# Minibinder variants against 6-carboxy-5,6,7,8-tetrahydropterin synthase

The target is 6-carboxy-5,6,7,8-tetrahydropterin synthase from Lactobacillales.

Target sequence: MNLVGTYHLKYYIHASHAIRWENGEGDEHAHSWEIAVEFRSTNENMIVFDKIESSLDDLFKAYSGKFLNTVEPFTTIDPTLENITKFFFTLVEKQILPMHAQLNKIELGESPMRFYYVTRDDMSGE

Starting minibinder sequence: MSEYDYLVLRVQDLIRQMRALGMHRLADATAHWLRFVAKAYGSTDDPGLRRDAIEELAHNVADLEQEIAEERQYQAKRGHPHEQ

Structure prediction before any mutation:
């Protein structure tokens, strides 16, 4: 029986977004987005934590310094806290599964007071 | 003192106030957030990115001040009558 633990990583990116309303696009607002990533090992003998950590750092840096409305998929999908979180879940899940990690949760904060998260169960019911 | 430096000091003071009130989870989240804002600000000369950081700091100061004020009001109510 394998003891089950959860790895928890945090990243920050600096990015701006503007929420689209039925009357047009709102004002651009920048945030330091906090990204919390929780995953479990699917193979403790094969998992290399440092490699996963640096791979995710590179992955999230692609969005840093950006106005998200100009970055796919947010050129068409509204870059709301909720939609960014769901997108990051799909992006991270694809990245780390071959590295012997199963993504369980992504939590995204646009400020210290406003967070949204999705779990593996939430995403599988979509 | 620059606007940035003033806002950083203000956030640090708000963190101290939050810890004194027992708002430890928000204080810790704010401290981590501030560290990343400071790293981003110090690692760039792009005036647009620096202005973004200043605007973000100012908005969060206002939000944090409101949370602290609400917590002080709640505790003052509970502090005078013991759990009524």
């Amino acid at each position: 029986m394998n003891l089950v633990g959860t790895y928890h990583l945090k990243y920050y990116i600096h990015a701006s977004h503007a929420i689209r309303w039925e009357n047009g696009e709102g004002d651009e607002h920048a945030h330091s987005w906090e990204i919390a990533v929780e995953f479990r090992s699917t193979n403790e003998n094969m998992i290399v934590f440092d490699k996963i950590e640096s791979s995710l750092d590179d992955l999230f840096k692609a969005y840093s310094g950006k106005f998200l409305n100009t970055v796919e998929p947010f050129t068409t999908i509204d870059p709301t806290l909720e939609n960014i979180t769901k997108f990051f879940f799909t992006l991270v899940e694809k990245q780390i599964l071959p590295m012997h990690a199963q993504l369980n949760k992504i939590e995204l904060g646009e400020s210290p007071m406003r967070f949204y998260y999705v779990t593996r169960d939430d995403m599988s019911g979509e | 003192m620059s606007e940035y430096d003033y806002l950083v000091l203000r956030v640090q003071d708000l963190i101290r106030q939050m810890r004194a009130l027992g708002m430890h989870r928000l204080a810790d989240a704010t401290a981590h957030w501030l560290r990343f804002v400071a790293k981003a600000y110090g690692s760039t000369d792009d005036p647009g990115l620096r202005r973004d950081a200043i605007e973000e700091l100012a908005h969060n100061v206002a939000d944090l001040e409101q949370e602290i004020a609400e917590e002080r009001q709640y505790q003052a109510k509970r502090g005078h009558p013991h759990e009524q």

All structures and effects on binding described here come from computational prediction, not from laboratory measurement.

## Variant 1

What happens when the starting binder receives W33H, D52F and E56N?

The variant ranks lower, so the starting design remains the parent sequence. In the parent, Trp33 on helix 2 rests against target Pro112. On helix 3, Asp52 meets target Ala30, while Glu56 contacts target His31 and hydrogen-bonds to target Ser32. The variant cannot be placed reliably on the target, so its contacts are unknown, and no single replacement can be blamed.

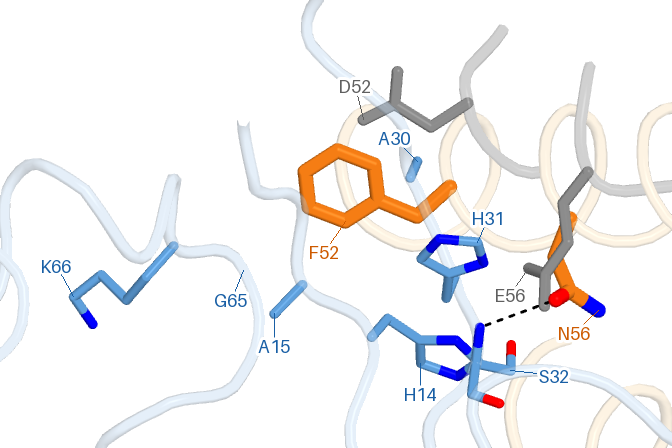
E56N and D52F near target His14, Ala30, His31 and Ser32, with old side chains in gray, new ones in orange and target residues in blue. These views use one predicted model apiece and draw its polar contacts as dashes; only those that persist from model to model count as bonds in the text.

## Variant 2

How does the binder fare with L26V and A29Y on helix 2?

The pair is predicted to be deleterious. Binder Leu26 lies against target Pro112 and Met113, and binder Ala29 grazes the same proline. The variant has no dependable modelled position, but valine may be too short to reach this target loop, or tyrosine too large to fit beside it.

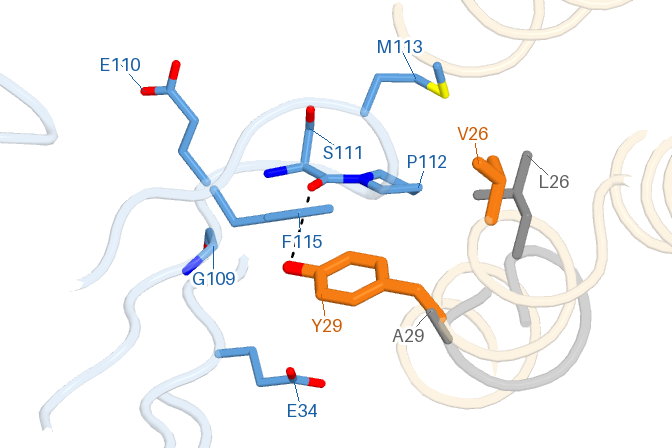
A29Y and L26V beside target Pro112, Met113 and Phe115.

## Variant 3

What does H32R, on helix 2, do by itself?

It is expected to enhance affinity greatly, and this variant becomes the parent sequence. Binder His32 only brushes target Lys10 and Tyr12, whereas the longer, positively charged arginine forms a salt bridge with target Glu34. That attraction apparently outweighs the like charge of target Lys10 nearby.

Contacts also appear elsewhere and may contribute. Binder Ala29 settles against target Pro112 and Phe115, and binder Asp52 gains a hydrogen bond to target His14.

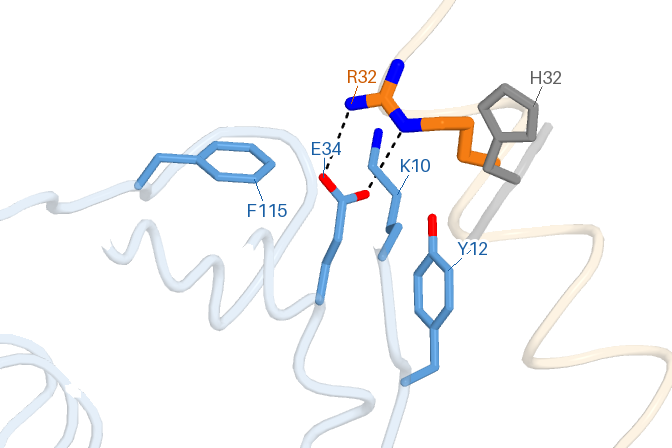
H32R among target Lys10, Tyr12, Glu34 and Phe115.

## Variant 4

With Arg32 in place, what follows from A53L and L64M on helix 3?

The variant ranks higher, and both replacements are carried forward. Binder Ala53 has no steady partner, but Leu53 reaches target His14. Met64 contacts target Met113, as leucine does in the parent. Binder Leu49 also comes to touch His14 and binder Asn60 meets Met113, while binder Asp52 loses its hold on His14, including the hydrogen bond. Added nonpolar cover for the histidine ring is a plausible cause, though neither replacement is tested alone.

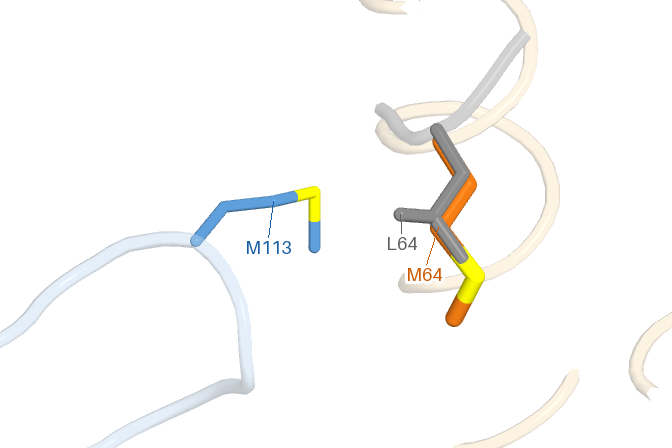
L64M next to target Met113.

## Variant 5

What is the effect of reversing a charge on helix 3 with E56K?

The replacement is predicted to be strongly deleterious. Binder Glu56 sits against target His31 and Ser32, hydrogen-bonding to both the backbone and the side chain of the serine. With lysine, no trustworthy complex emerges. A carboxylate accepts hydrogen bonds and lysine's charged amine cannot, which suggests that the binder loses an anchor on this target strand.

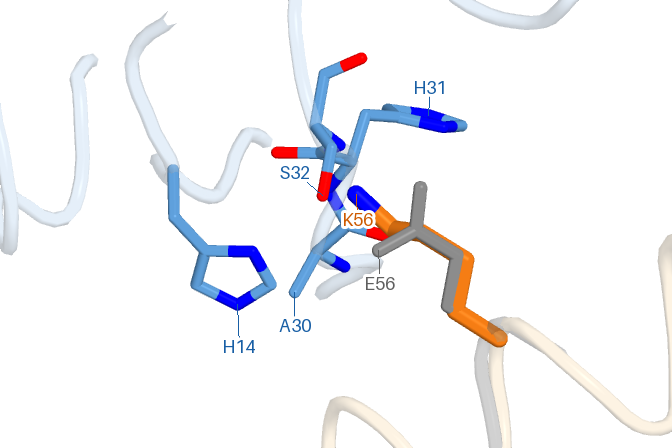
E56K laid onto the parent's pose, near target His14, Ala30, His31 and Ser32.

## Variant 6

Does T30V, on helix 2, change the ranking?

It is predicted to be neutral, and the parent sequence keeps Thr30. Both side chains lean on target Pro112. Threonine and valine have nearly the same branched shape, so this contact probably owes little to the hydroxyl group.

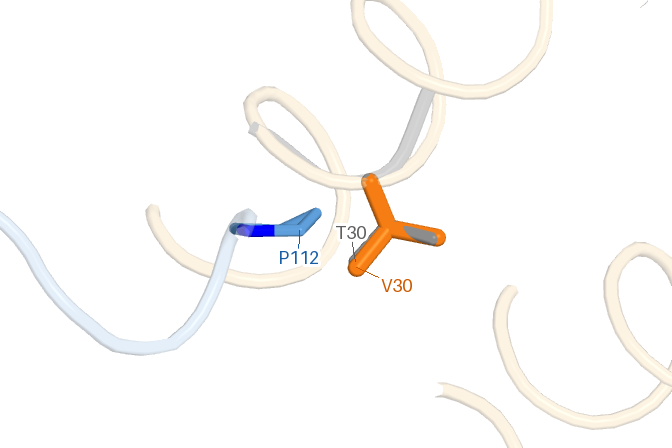
T30V beside target Pro112.

## Variant 7

How do W33V, L53N and E56Q act together?

They are expected to reduce affinity sharply. In the parent sequence, Trp33 covers target Pro112, Leu53 touches target His14, and Glu56 bonds to target Ser32. The variant's placement is too uncertain to show new contacts. Losing the large ring, the nonpolar leucine or the negative charge could each matter, and their effects cannot be separated here.

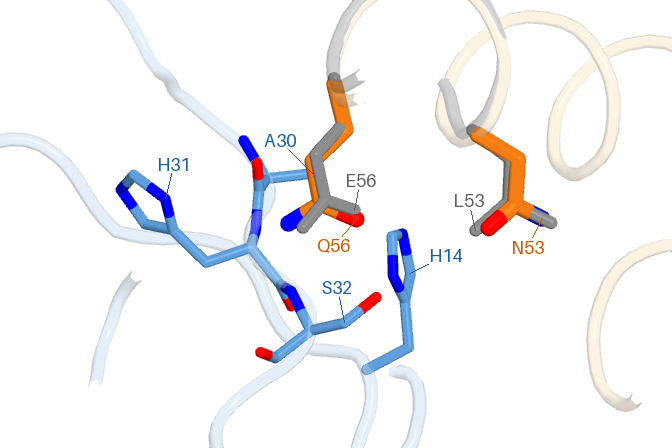
E56Q and L53N superimposed on the parent's pose, with target His14, Ala30, His31 and Ser32.

## Variant 8

What if the only replacement is L53H?

The variant ranks about level with the parent sequence, so Leu53 stays. Histidine contacts target His14 as leucine does, although binder Phe36 loses touch with target Ile13. Position 53 seems to tolerate a more polar side chain that is large enough to reach the target ring.

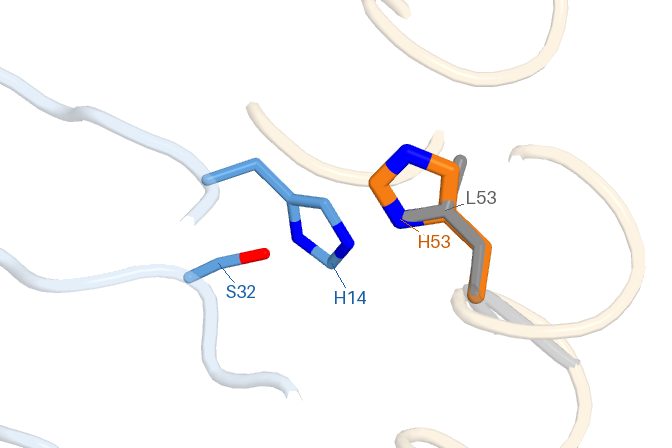
L53H near target His14 and Ser32.

## Variant 9

Where does a variant carrying L26Y and R32M rank?

It ranks far lower than the parent sequence. Uncharged Met32 cannot form the salt bridge with target Glu34 and only skims target Tyr12. Binder Tyr26 keeps leucine's contact with target Met113 but not with Pro112, and binder Asn60 and Asp63 come away from Met113. Given variant 3, the missing salt bridge is a likely contributor, though the tyrosine may add to the cost.

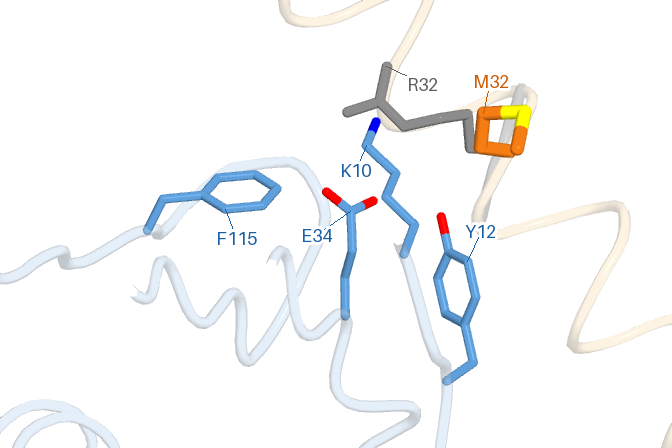
R32M among target Lys10, Tyr12, Glu34 and Phe115.

## Variant 10

What comes of exchanging leucines for acids through L26D and L49E?

The exchange is expected to reduce affinity. Binder Asp26 still meets target Met113 but loses Pro112, and Glu49 on helix 3 lacks leucine's contact with target His14. Binder Asn60 and Asp63 again part from Met113. Charged groups are costly to remove from water, so aspartate may suit the nonpolar target loop poorly, although either replacement could be responsible.

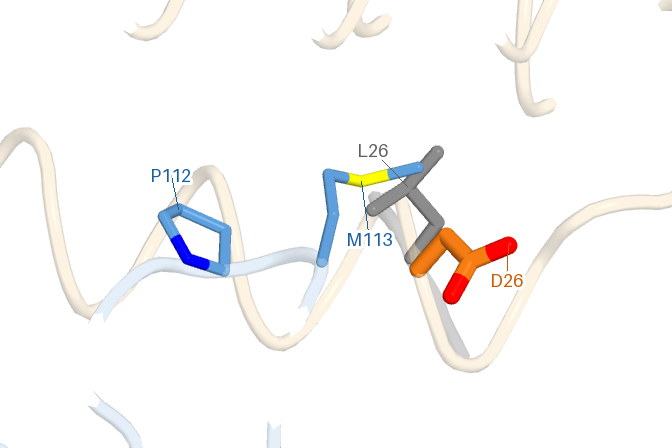
L26D beside target Pro112 and Met113.

## Variant 11

How does the binder respond to R10K, R35N and M64F, one on each helix?

The combination is predicted to be neutral and is not carried forward. Binder positions 10 and 35 have no lasting contact with the target before or after. Phe64 retains target Met113 and also reaches Pro112, while binder Asn60 and Asp63 lose Met113. The gain and the losses may roughly cancel.

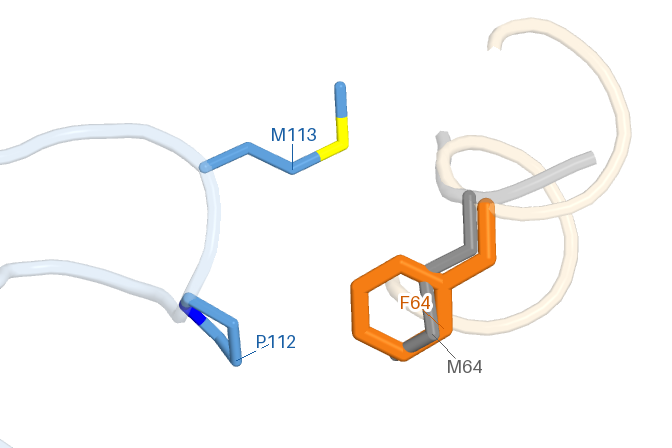
M64F with target Pro112 and Met113.

## Variant 12

What do the smaller side chains of F36V and M64V do?

Together they are predicted to be deleterious. Phe36 on binder helix 2 spans target Tyr12, Ile13, His14 and Ser32, whereas valine reaches only Tyr12. Val64 makes just a glancing contact with target Met113. Binder Ala40 gains contact with target His14, but binder Leu53 loses it and binder Asn60 leaves Met113. Valine probably leaves space unfilled at one or both sites.

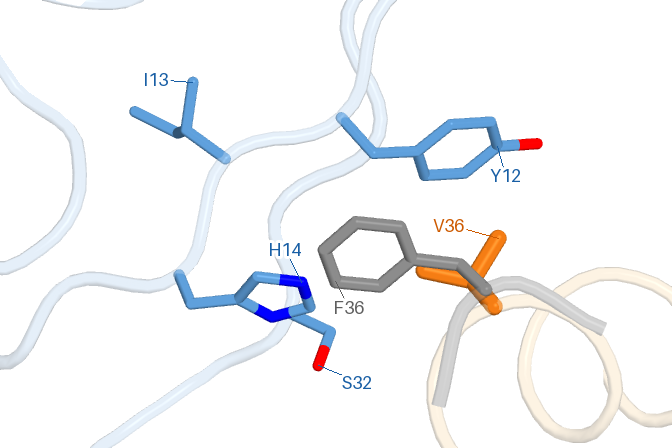
F36V facing target Tyr12, Ile13, His14 and Ser32.

## Variant 13

How does M64F behave on its own?

It is expected to leave affinity about unchanged, and Met64 is retained. As in variant 11, the ring adds target Pro112 to the existing Met113 contact, while binder Asn60 and Asp63 withdraw from Met113. The phenylalanine alone is therefore enough to cause this trade. A larger side chain can touch more of the target without improving the design as a whole.

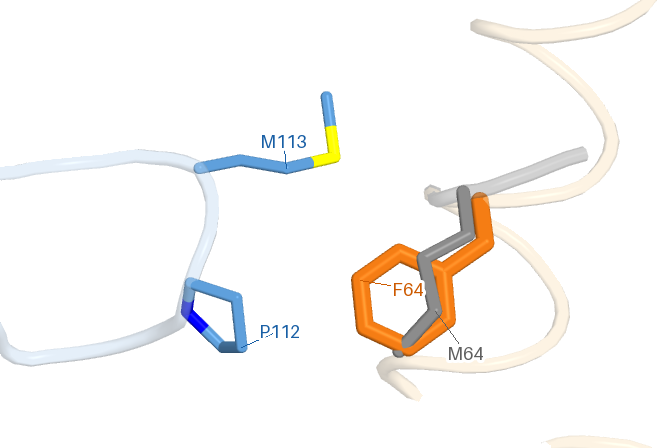
M64F alongside target Pro112 and Met113.

## Variant 14

What is the result of enlarging a helix 2 side chain with A29L?

The variant ranks lower. Alanine and leucine both lie against target Pro112 and Phe115, so the contacts do not explain the difference. One possibility is that a methyl group already fills the space where the helix approaches the target.

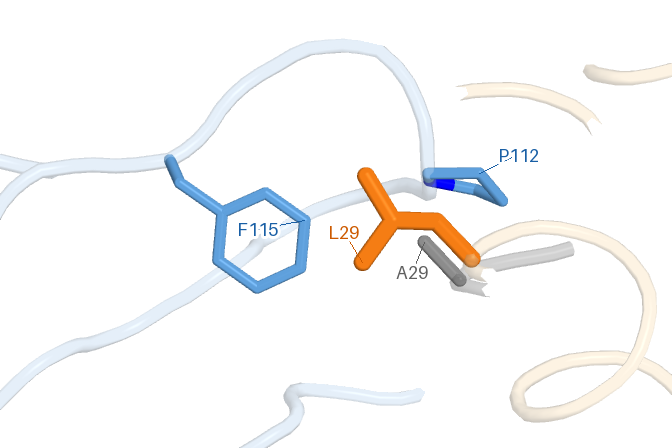
A29L next to target Pro112 and Phe115.

## Variant 15

What happens when A40L, D52S and R78F arrive together?

The set is predicted to be beneficial, and all three enter the parent sequence. On helix 2, Leu40 reaches target His14, where alanine has no steady contact. On helix 3, Ser52 hydrogen-bonds to that histidine, replacing an aspartate that only grazes target His14 and Ala30. Binder position 78 has no stable partner as either arginine or phenylalanine. Fuller engagement of His14 is the likeliest explanation, but no single replacement can take the credit.

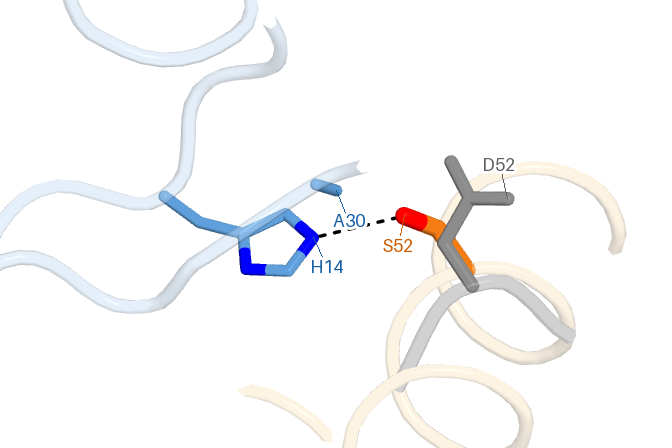
D52S near target His14 and Ala30.

## Variant 16

How do L49I and M64F compare with this new parent sequence?

The variant ranks about the same, and neither replacement is kept. Ile49 gives up leucine's contact with target His14, while binder Phe36 gains one there. Phe64 again touches target Pro112 as well as Met113, and binder Asn60 loses Met113. The contact from position 49 may be dispensable when other side chains surround the histidine.

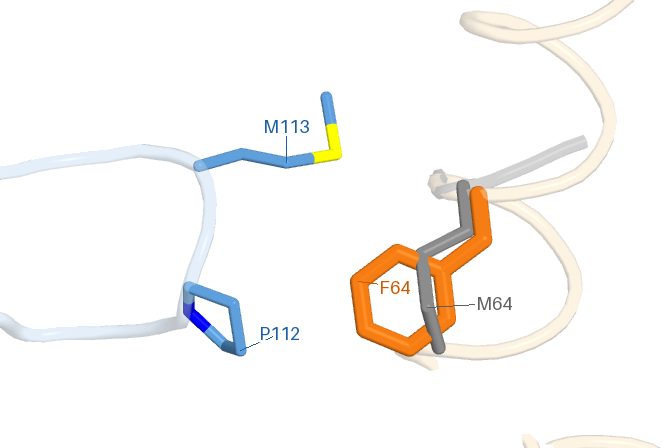
M64F against target Pro112 and Met113.

## Variant 17

What is predicted for L40R combined with E56L?

Affinity is expected to fall steeply. In the parent sequence, Leu40 touches target His14, and Glu56 hydrogen-bonds to target His14 as well as Ser32. No reliable arrangement is found for the variant. A leucine side chain cannot make those hydrogen bonds, which fits the sensitivity seen in variant 5, though arginine at position 40 may also play a part.

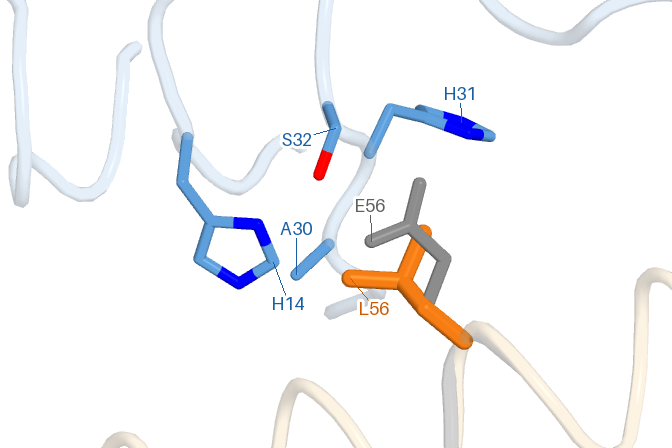
E56L overlaid on the parent's pose, with target His14, Ala30, His31 and Ser32.

## Variant 18

How does the binder fare with L40S, E56N and E67W?

It ranks far lower. Ser40 loses leucine's contact with target His14. Asn56 hydrogen-bonds to the backbone of target Ala30, in place of glutamate's interactions with target His14, His31 and Ser32. Trp67 on helix 3 lies against target Met113, as Glu67 does. The shorter, neutral asparagine seems unable to stand in for glutamate, although the other replacements may share the cost.

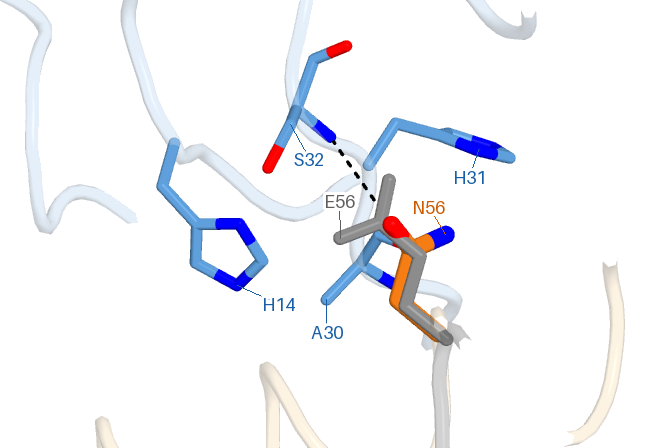
E56N among target His14, Ala30, His31 and Ser32.

## Variant 19

What do A29R and F36L, both on helix 2, do together?

The pair is predicted to be deleterious. Arg29 keeps alanine's contacts with target Pro112 and Phe115 and adds a salt bridge to target Glu107. Leu36 retains target Tyr12 and Ser32 but loses Ile13. The new salt bridge apparently does not make up for extra bulk at position 29, the missing ring at position 36, or both, in line with variants 14 and 12.

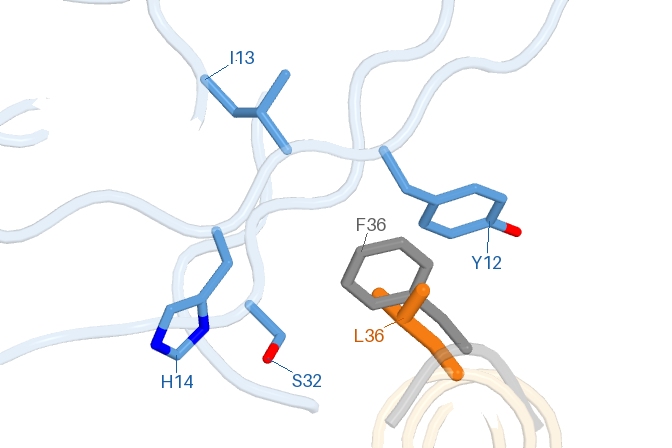
F36L facing target Tyr12, Ile13, His14 and Ser32.

## What the target wants from a binder

Variant 15 is the best design overall and ranks far higher than the start, with a confidently predicted interface. It carries H32R, A40L, D52S, A53L, L64M and R78F.

Final sequence: MSEYDYLVLRVQDLIRQMRALGMHRLADATARWLRFVAKLYGSTDDPGLRRSLIEELAHNVADMEQEIAEERQYQAKFGHPHEQ

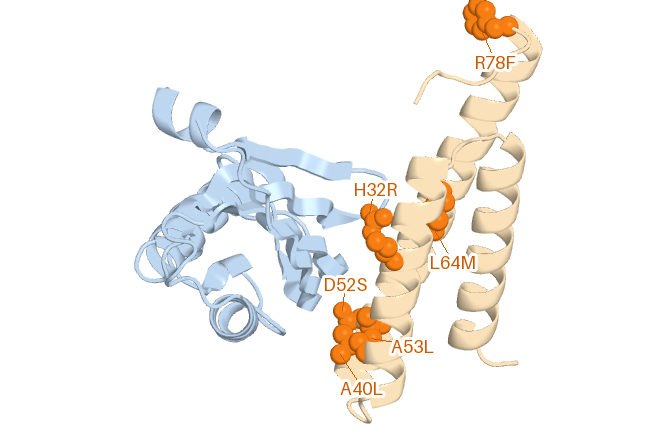
The whole final complex, with the target in pale blue, the binder in pale orange and side chains that differ from the start as orange spheres.

The predictions favor an interface built from binder helices 2 and 3 around two charged residues. Arg32 pairs with target Glu34, and Glu56 hydrogen-bonds to target Ser32 and His14. Single replacements show large effects at both positions.

Around target His14, they favor leucines at binder positions 40 and 53 and a hydrogen-bonding serine at 52, although each arrives with other replacements. Histidine serves about as well at 53. Next to this group, the broad ring of binder Phe36 appears to suit target Tyr12, Ile13 and Ser32.

At the target's Pro112 and Met113 loop, they favor a mostly nonpolar binder surface made of Leu26, a small Ala29, Trp33 and Met64, with Asn60, Asp63 and Glu67 also in contact. Position 30 accepts threonine or valine, and position 64 also accepts phenylalanine.

The clearest things to avoid, according to the predictions, are replacing binder Glu56, giving up Arg32 and enlarging Ala29. Combined replacements also argue, less directly, against shrinking Trp33 or Phe36, replacing Leu26, or putting a polar or charged side chain at position 40.